The target was a rhodanese-like domain-containing protein from Pseudomonas: MSERTFIQPNELKALMAHKEMLTIIDVRSPEEFAVGHVEGAINIPADHLQSHASQLAPGGTIVTVCNFGGQRSCGAADLLQASGFADVRPLSGGVKDWQAE

The starting design was an antibody Fv, with each chain numbered sequentially: VH: QVQLVQSGGGVVQPRRSLRLSCAASGFTFSDYNMHWVRQAPGKGLEWVAVILYDGSYKYYADSVKGRFTVSRDNSKNTLYLQMNSLRAEDTSVYYCARFPGFYNGLRDEERYRATWGQGTLVTVSS VL: QPVLTQPPSASGSPGQRVTISCSGSSSDFGSSYFNWYQQLPGTAPKLLIYSNNYRPSGVPDRFSGSKSGTSASLAISGLQSEDEAVYYCAAKVSPLSAIWVFGGGTKLTVL

Backbone model:
Amino acid sequence: MSERTFIQPNELKALMAHKEMLTIIDVRSPEEFAVGHVEGAINIPADHLQSHASQLAPGGTIVTVCNFGGQRSCGAADLLQASGFADVRPLSGGVKDWQAE
Amino acid sequence: QVQLVQSGGGVVQPRRSLRLSCAASGFTFSDYNMHWVRQAPGKGLEWVAVILYDGSYKYYADSVKGRFTVSRDNSKNTLYLQMNSLRAEDTSVYYCARFPGFYNGLRDEERYRATWGQGTLVTVSS
Amino acid sequence: QPVLTQPPSASGSPGQRVTISCSGSSSDFGSSYFNWYQQLPGTAPKLLIYSNNYRPSGVPDRFSGSKSGTSASLAISGLQSEDEAVYYCAAKVSPLSAIWVFGGGTKLTVL
């Protein structure tokens, strides 16, 4: 059984500065995404994630994002790990903490 | 086609300096991070340095930190390695390389295309 | 100092399957993606596998890669005489680091 590792906002900012080997997936609804989201995130609602997994780059770190780092982003991370992605981490505190920064 | 063509090697005495160049063609150079990797005679590969696509950050192996400086001129599609305070253990074939990589997370076969330069021998000898 | 460990040598007869291992500490490489390189004498390394198990265009499908935990493996099926080379694994030390490490290399002999 793998333990879940969250990514903290400062860690995500460091990965974004490298501009390589990073995918940010916002698993909220398109309406939520349109109101505000992490820069560079791709919106794939959680219930559509399985069917889009093959379109994602196969390497690097995948960060899943919801409003608070709760069940949608954790469930998305579990789904992607089960699909064969080695490093998938939900964003701690979600969009709400990211926007407070 | 994607190419990296190297120049600038040679024989130098210890504690002297040398600058290596790596000219890129066939891809948008300013979109990619660039690496230096070296290989001492009869030995394995050793990663040396990376410079980010825009030159904003540079990272080095401990063995060269403080002595080597990586740089790039995106207007000339050229990568450089300035090697100062050279030591006998720096004797190696030096390769410039574009590693597989991506940003924005979607599958893009061009970003996974790796290439290496032909290698440049640097010999540090008294 | 982060280290990736490979066996220094491997061998097989034509037609056989050979597996080359690569391992490192969980703290340094547990979430890393591994690349594999082939190097013939006097030439630059050639990428065989990226991101654990993906082949770039032009690499024969008898080369395959996998990762289990902190260990990566390169498998070569249907071994041919031209596969005699040195094989290196490589990985970034951590997702937050830009530092890369190569394994020490495995010299493959085709008997």

All structures and effects on binding described here were computed, and are at best plausible estimates rather than measurements.

## Light-chain S51G

The change S51G removed the side chain of light-chain Ser51, in CDR-L2, which grazed target Pro58 and Gly59. Compared with the starting design, the variant showed essentially no change in predicted affinity. Glycine only brushed target Gly59, while heavy-chain Asn104 gained hydrogen bonds to the target backbone at Ile24 and Gly40, and heavy-chain Leu106 met target Leu56. The serine side chain seemed dispensable, but the change was not kept.

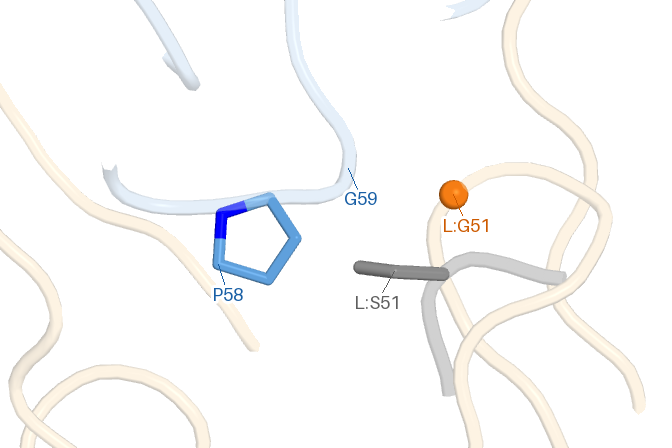
Light-chain S51G, with the old side chain in gray, the new residue in orange and target Pro58 and Gly59 in blue. Throughout, dashed lines are the polar contacts of just the one model drawn; some don't hold up in repeat predictions, and the text doesn't count them.

## Heavy-chain N104I

In CDR-H3, N104I replaced heavy-chain Asn104, which lightly touched target Leu22, Gly40 and Ile42. Engagement with the target was predicted to fade, and asparagine stayed. Isoleucine could not be placed reliably, so no contacts explained the loss, although it lacks the amide that had reached the target backbone in the preceding variant.

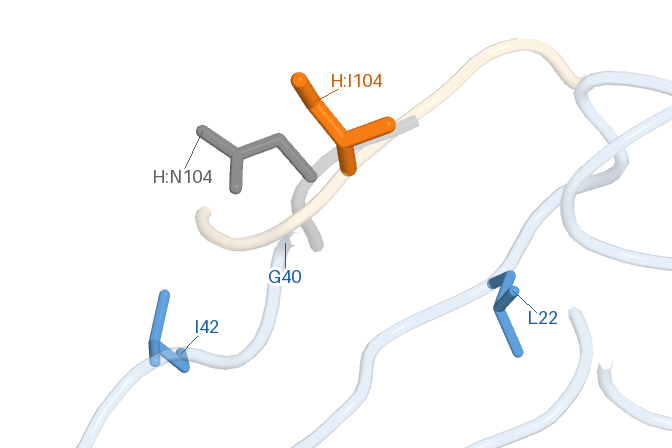
Heavy-chain N104I beside target Leu22, Gly40 and Ile42.

## Light-chain S51L

With S51L, a larger, hydrophobic residue replaced light-chain Ser51 at the edge of target Pro58 and Gly59. Modelling indicated impaired binding, and the change was dropped. The resulting pose was uncertain, leaving crowding against this target loop as only a conjecture.

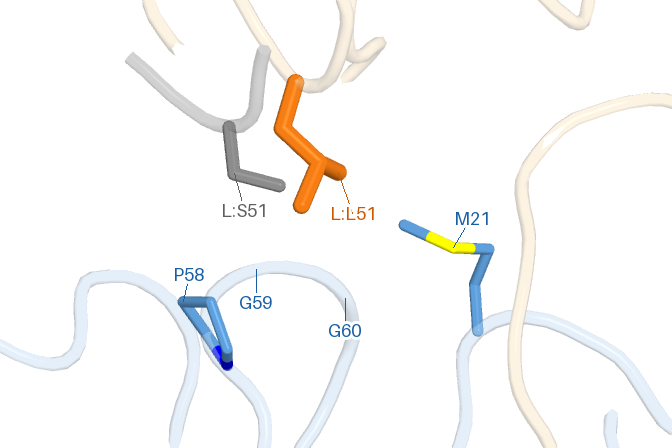
Light-chain S51L with target Met21, Pro58, Gly59 and Gly60.

## Heavy-chain G105D

The change G105D put a carboxylate on heavy-chain Gly105, whose backbone hydrogen-bonded to that of target Ala57. Relative to the current lead, the variant showed a large loss of predicted affinity and was discarded. No dependable pose emerged. A charge may have been costly on this stretch of CDR-H3, which lay near nonpolar target residues such as Leu22 and Ile42.

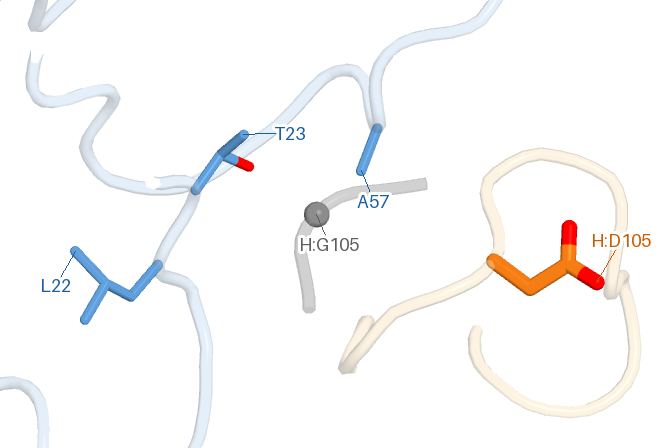
Heavy-chain G105D laid onto the earlier design's pose, with target Leu22, Thr23 and Ala57.

## Light-chain Y54S/S97I

The paired changes Y54S/S97I replaced light-chain Tyr54, which rested on target Pro58, and light-chain Ser97, which skimmed target His18. Engagement was expected to weaken, and neither was kept. The new contacts could not be established. Losing an aromatic ring against proline was a plausible cost, but the two effects could not be separated.

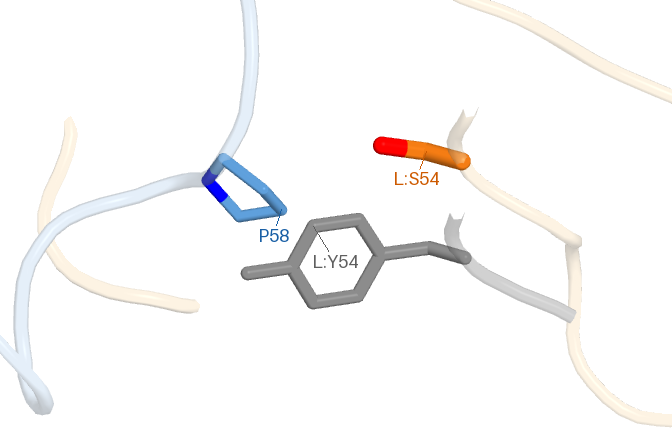
Light-chain Y54S beside target Pro58.

## Light-chain A98I

In CDR-L3, A98I enlarged light-chain Ala98, which scarcely reached target His18. The computed result was improved binding, and the variant became the current lead. Isoleucine now packed against the histidine, suggesting that its branched hydrocarbon filled space that a methyl group had left open.

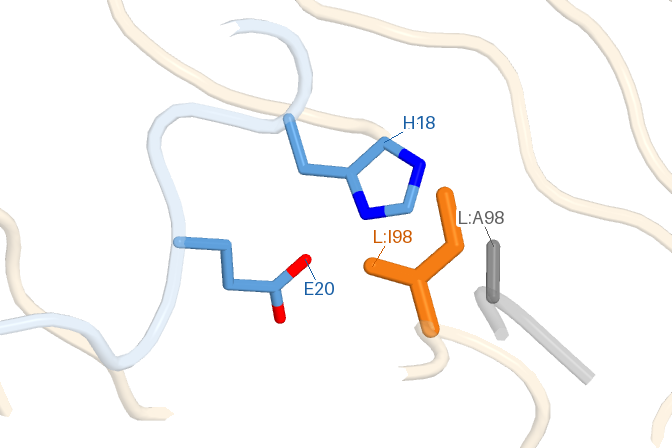
Light-chain A98I with target His18 and Glu20.

## Light-chain S31F

The change S31F introduced an aromatic ring at light-chain Ser31, a CDR-L1 residue in marginal contact with target Ala86. The variant showed lower predicted affinity than the current lead and was set aside. Phenylalanine found no stable partner on the target, so it probably added hydrophobic surface without burying it.

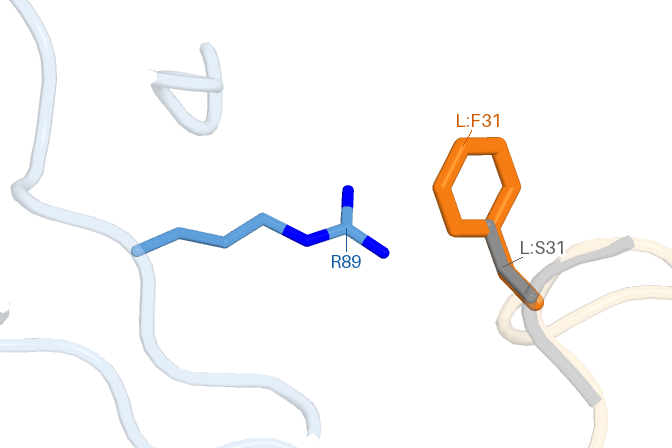
Light-chain S31F with target Arg89, the old binder laid onto the new pose.

## Heavy-chain L52I

In CDR-H2, L52I moved the branch point of heavy-chain Leu52, which lay against target His18. Engagement was predicted to strengthen, and the change joined light-chain A98I in the current lead. Isoleucine kept the contact, and heavy-chain Tyr53 and Tyr59 now also packed against that histidine. The altered shape may have let these neighbours close around the ring.

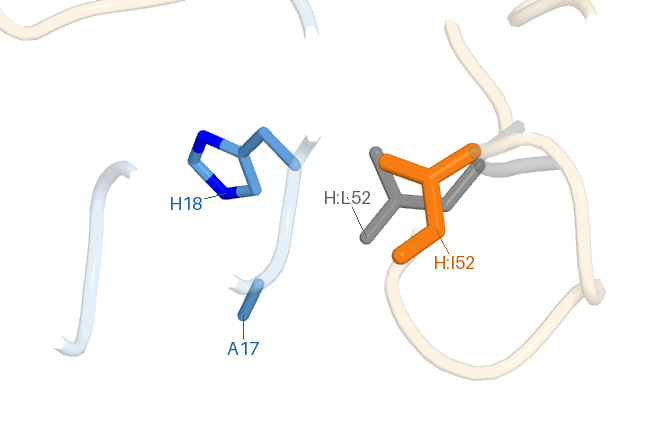
Heavy-chain L52I beside target Ala17 and His18.

## Heavy-chain Y103L

The change Y103L removed the ring of heavy-chain Tyr103, which pressed against target Lys19 and Leu22 from CDR-H3. The prediction was for poorer binding, so tyrosine was retained. Leucine only grazed both residues, apparently lacking the reach and broad face needed to cover their aliphatic portions.

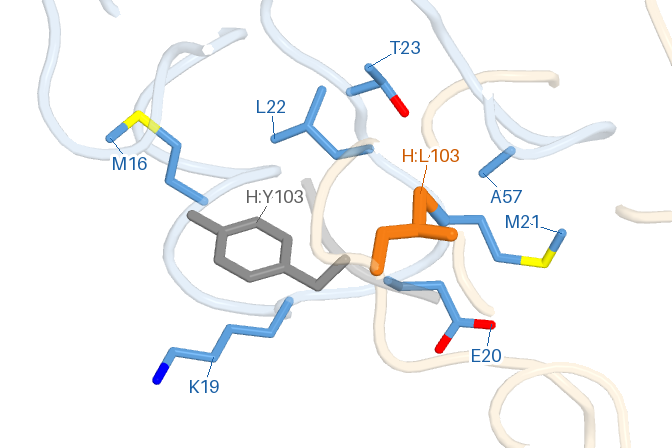
Heavy-chain Y103L among target residues including Met16, Lys19 and Leu22.

## Light-chain S31A/S51I

The changes S31A/S51I altered two light-chain serines. In the current lead, Ser31 sat against target Asp87, while Ser51 touched target Pro58 and hydrogen-bonded to its backbone. The variant lost predicted affinity and was not pursued. Alanine made no lasting contact, and isoleucine packed against target Met21, Pro58 and Gly59 without the hydrogen bond. Either change could have been responsible.

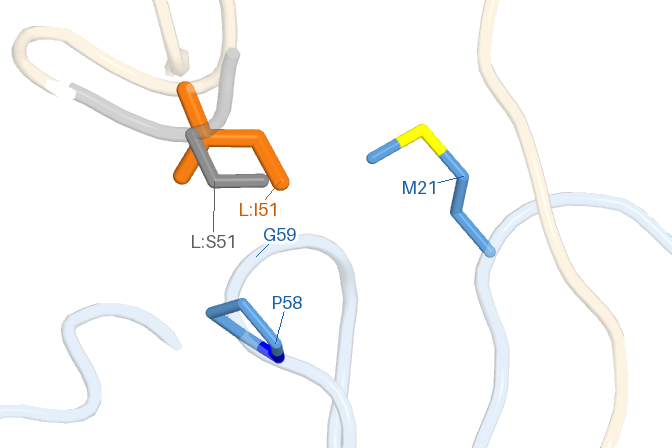
Light-chain S51I with target Met21, Pro58 and Gly59.

## Light-chain Y50H/P95G

The pair Y50H/P95G replaced light-chain Tyr50, a framework residue brushing target Pro58, and light-chain Pro95 in CDR-L3, whose backbone hydrogen-bonded to target Thr61. Engagement was expected to remain steady, and the current lead stood. Histidine had no consistent contact, and glycine only skimmed target Leu15 and Arg89. Light-chain Ser51 lost its bond to target Pro58 and light-chain Leu96 left target Arg89, perhaps offset by heavy-chain Asn104 settling against target Gly40.

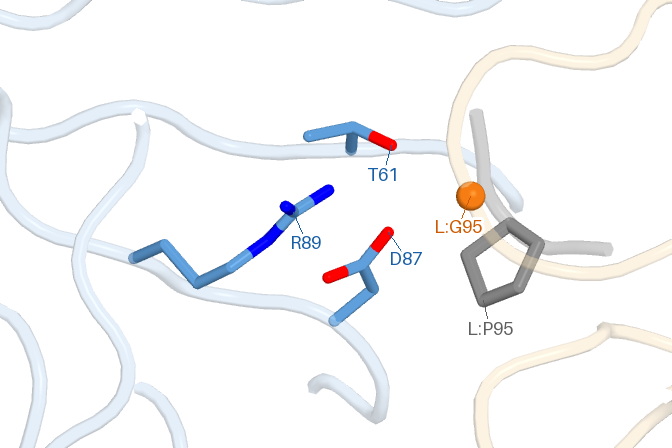
Light-chain P95G with target Thr61, Asp87 and Arg89.

## Light-chain N52E

In CDR-L2, N52E placed a negative charge at light-chain Asn52, which had no persistent contact with the target. Modelling pointed to impaired binding, and the change was rejected. Glutamate made no steady contact either, so the contacts left this result unexplained.

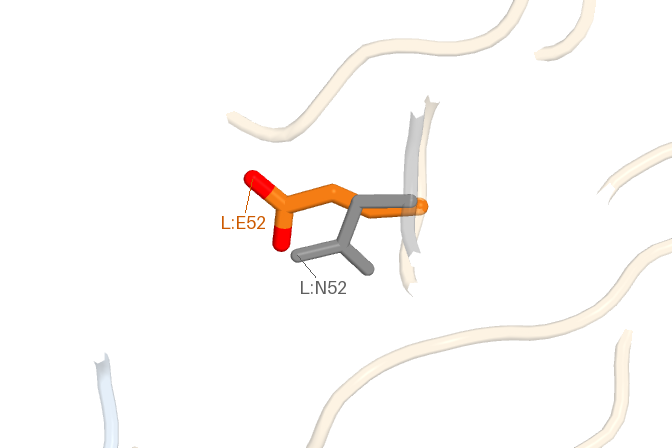
Light-chain N52E, with no target residue near enough to be drawn.

## Light-chain S51R

The change S51R put a long, cationic side chain in place of light-chain Ser51, which contacted target Pro58 and bonded to its backbone. Predicted affinity fell below that of the current lead, and serine stayed. Arginine packed against target Met21, Gly59 and Gly60, hydrogen-bonded to Thr61 and the Gly59 backbone, and formed a salt bridge with Asp87. Other binder residues gained contacts too, but heavy-chain Phe102 lost target Gly59 and Gly60, and heavy-chain Tyr53 lost target His18. Accommodating arginine seemingly disturbed more valuable packing than it supplied.

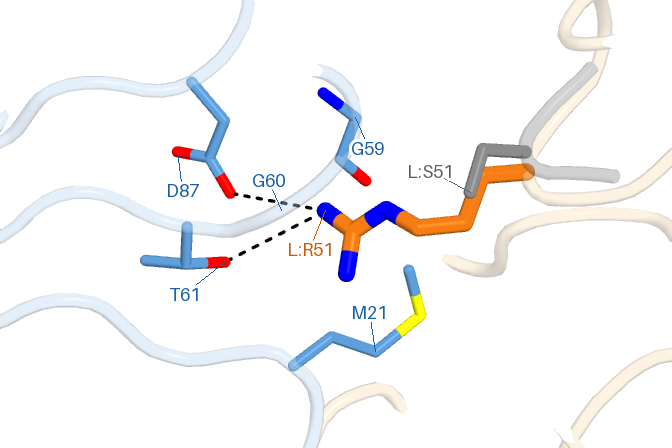
Light-chain S51R with target Met21, Gly59, Gly60, Thr61 and Asp87, the old binder laid onto the new pose.

## Heavy-chain G105I/Y112L

Within CDR-H3, G105I/Y112L replaced heavy-chain Gly105, which shared a backbone hydrogen bond with target Ala57, and heavy-chain Tyr112, which lay on target Pro58 and bonded to its backbone. Engagement was predicted to intensify greatly, and both changes entered the current lead.

Neither hydrogen bond survived: isoleucine only brushed target Thr23, Ile42 and Ala57, while leucine kept the packing against target Pro58. Elsewhere, heavy-chain Phe102 gained a backbone hydrogen bond with target Leu22, and heavy-chain Tyr103 and Asn104 reached target Met16 and Gly40, respectively. Heavy-chain Phe102 left target Gly60, light-chain Ser31 left target Asp87, and light-chain Ser51 lost its bond to target Pro58. The loop had probably reseated more favorably, although neither change could be credited alone.

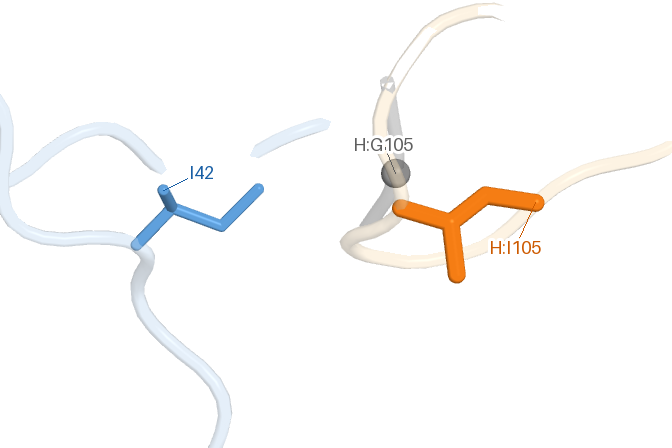
Heavy-chain G105I beside target Ile42.

## Light-chain I99T

The change I99T made light-chain Ile99, a CDR-L3 residue without a regular target partner, smaller and more polar. Computed binding was essentially unaltered, and isoleucine was retained. Threonine likewise made no stable contact, consistent with a position that contributed little to the interface.

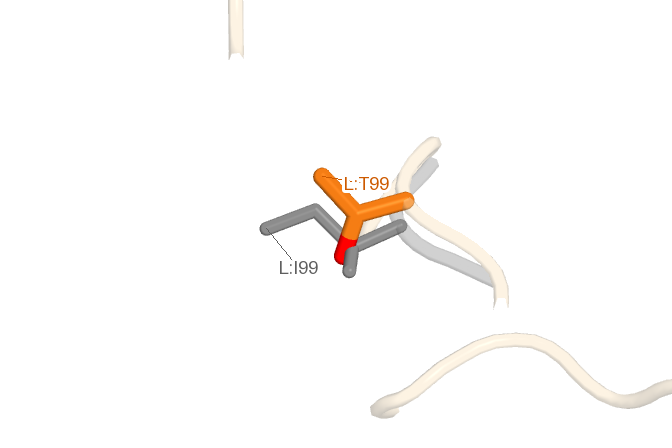
Light-chain I99T, with no target residue close enough to appear.

## Heavy-chain L112F

With L112F, an aromatic ring replaced heavy-chain Leu112, which rested against target Pro58. Compared with the current lead, the variant showed a large loss of predicted affinity and was discarded. Phenylalanine contacted target Ala57 and Pro58, but light-chain Tyr50 lost both its packing against target Met21 and its hydrogen bond to the target Pro58 backbone. A rigid ring may have fitted poorly here, which would also agree with the earlier result on replacing tyrosine.

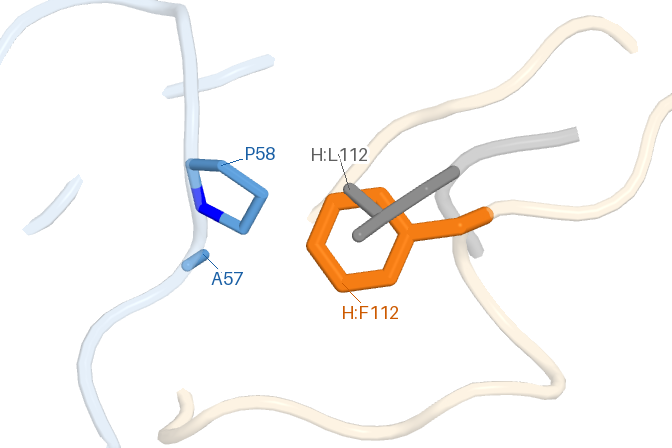
Heavy-chain L112F with target Ala57 and Pro58.

## Light-chain Y33W

In CDR-L1, Y33W enlarged light-chain Tyr33, which packed against target Gly60 and Asp87 and hydrogen-bonded to both, at the backbone in the case of Gly60. Modelling indicated improved binding, and the variant became the current lead. Tryptophan kept the packing without either bond, while heavy-chain Tyr57 lost contact with target His18. The broader indole probably covered the exposed glycine backbone well enough to outweigh these losses.

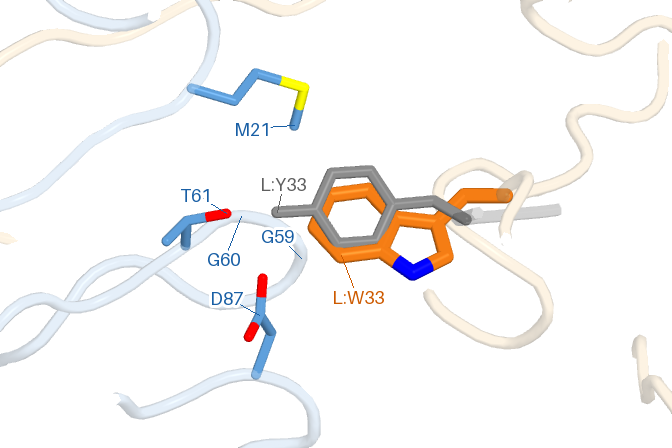
Light-chain Y33W with target Met21, Gly59, Gly60, Thr61 and Asp87.

## Light-chain S51L in a new background

The change S51L was tried again, with light-chain Ser51 now touching target Gly59 and hydrogen-bonding to its backbone. Engagement was predicted to fall sharply, and serine was kept. Leucine packed against target Met21 and Gly59 without the bond, while heavy-chain Tyr53 and Arg107 lost target His18 and Ala57, respectively. Since glycine had been tolerated and every variant with a larger residue here had fared worse, limited space was the likeliest explanation.

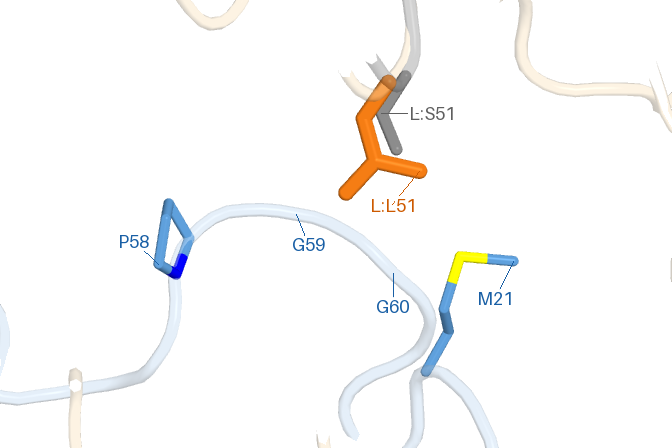
Light-chain S51L beside target Met21, Pro58, Gly59 and Gly60.

## What the predictions favored

The best design carried heavy-chain L52I/G105I/Y112L and light-chain Y33W/A98I. Its interface was modelled with confidence, and its predicted binding was far better than that of the starting design.

Its sequence was: VH: QVQLVQSGGGVVQPRRSLRLSCAASGFTFSDYNMHWVRQAPGKGLEWVAVIIYDGSYKYYADSVKGRFTVSRDNSKNTLYLQMNSLRAEDTSVYYCARFPGFYNILRDEERLRATWGQGTLVTVSS VL: QPVLTQPPSASGSPGQRVTISCSGSSSDFGSSWFNWYQQLPGTAPKLLIYSNNYRPSGVPDRFSGSKSGTSASLAISGLQSEDEAVYYCAAKVSPLSIIWVFGGGTKLTVL

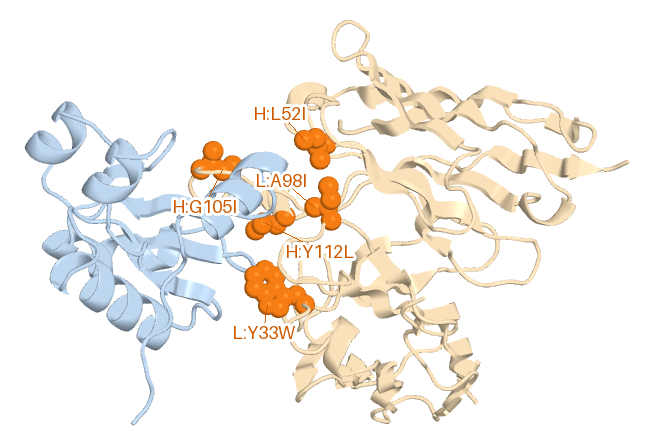
The final complex, with the target in pale blue, the binder in pale orange and side chains that differ from the start as orange spheres.

Around target His18, the predictions favored branched hydrophobic residues, heavy-chain Ile52 and light-chain Ile98, alongside heavy-chain Tyr53 and Tyr59. Target Glu20 took polar partners, heavy-chain Asn33 and light-chain Lys92. Along target Lys19 to Ile24, the interface was carried by the rings of heavy-chain Phe102 and Tyr103 and by hydrogen bonds from heavy-chain Phe102 and Asn104 to the target backbone.

The target loop from Ala57 to Gly60 was best matched by an aliphatic residue at heavy-chain 112, accompanied by isoleucine at heavy-chain 105, with a broad aromatic at light-chain 33 and a small residue at light-chain 51. The predictions disfavored aliphatic replacements at heavy-chain 103 and 104, acidic residues at heavy-chain 105 and light-chain 52, phenylalanine at heavy-chain 112 and light-chain 31, and bulk at light-chain 51, even when it brought new contacts.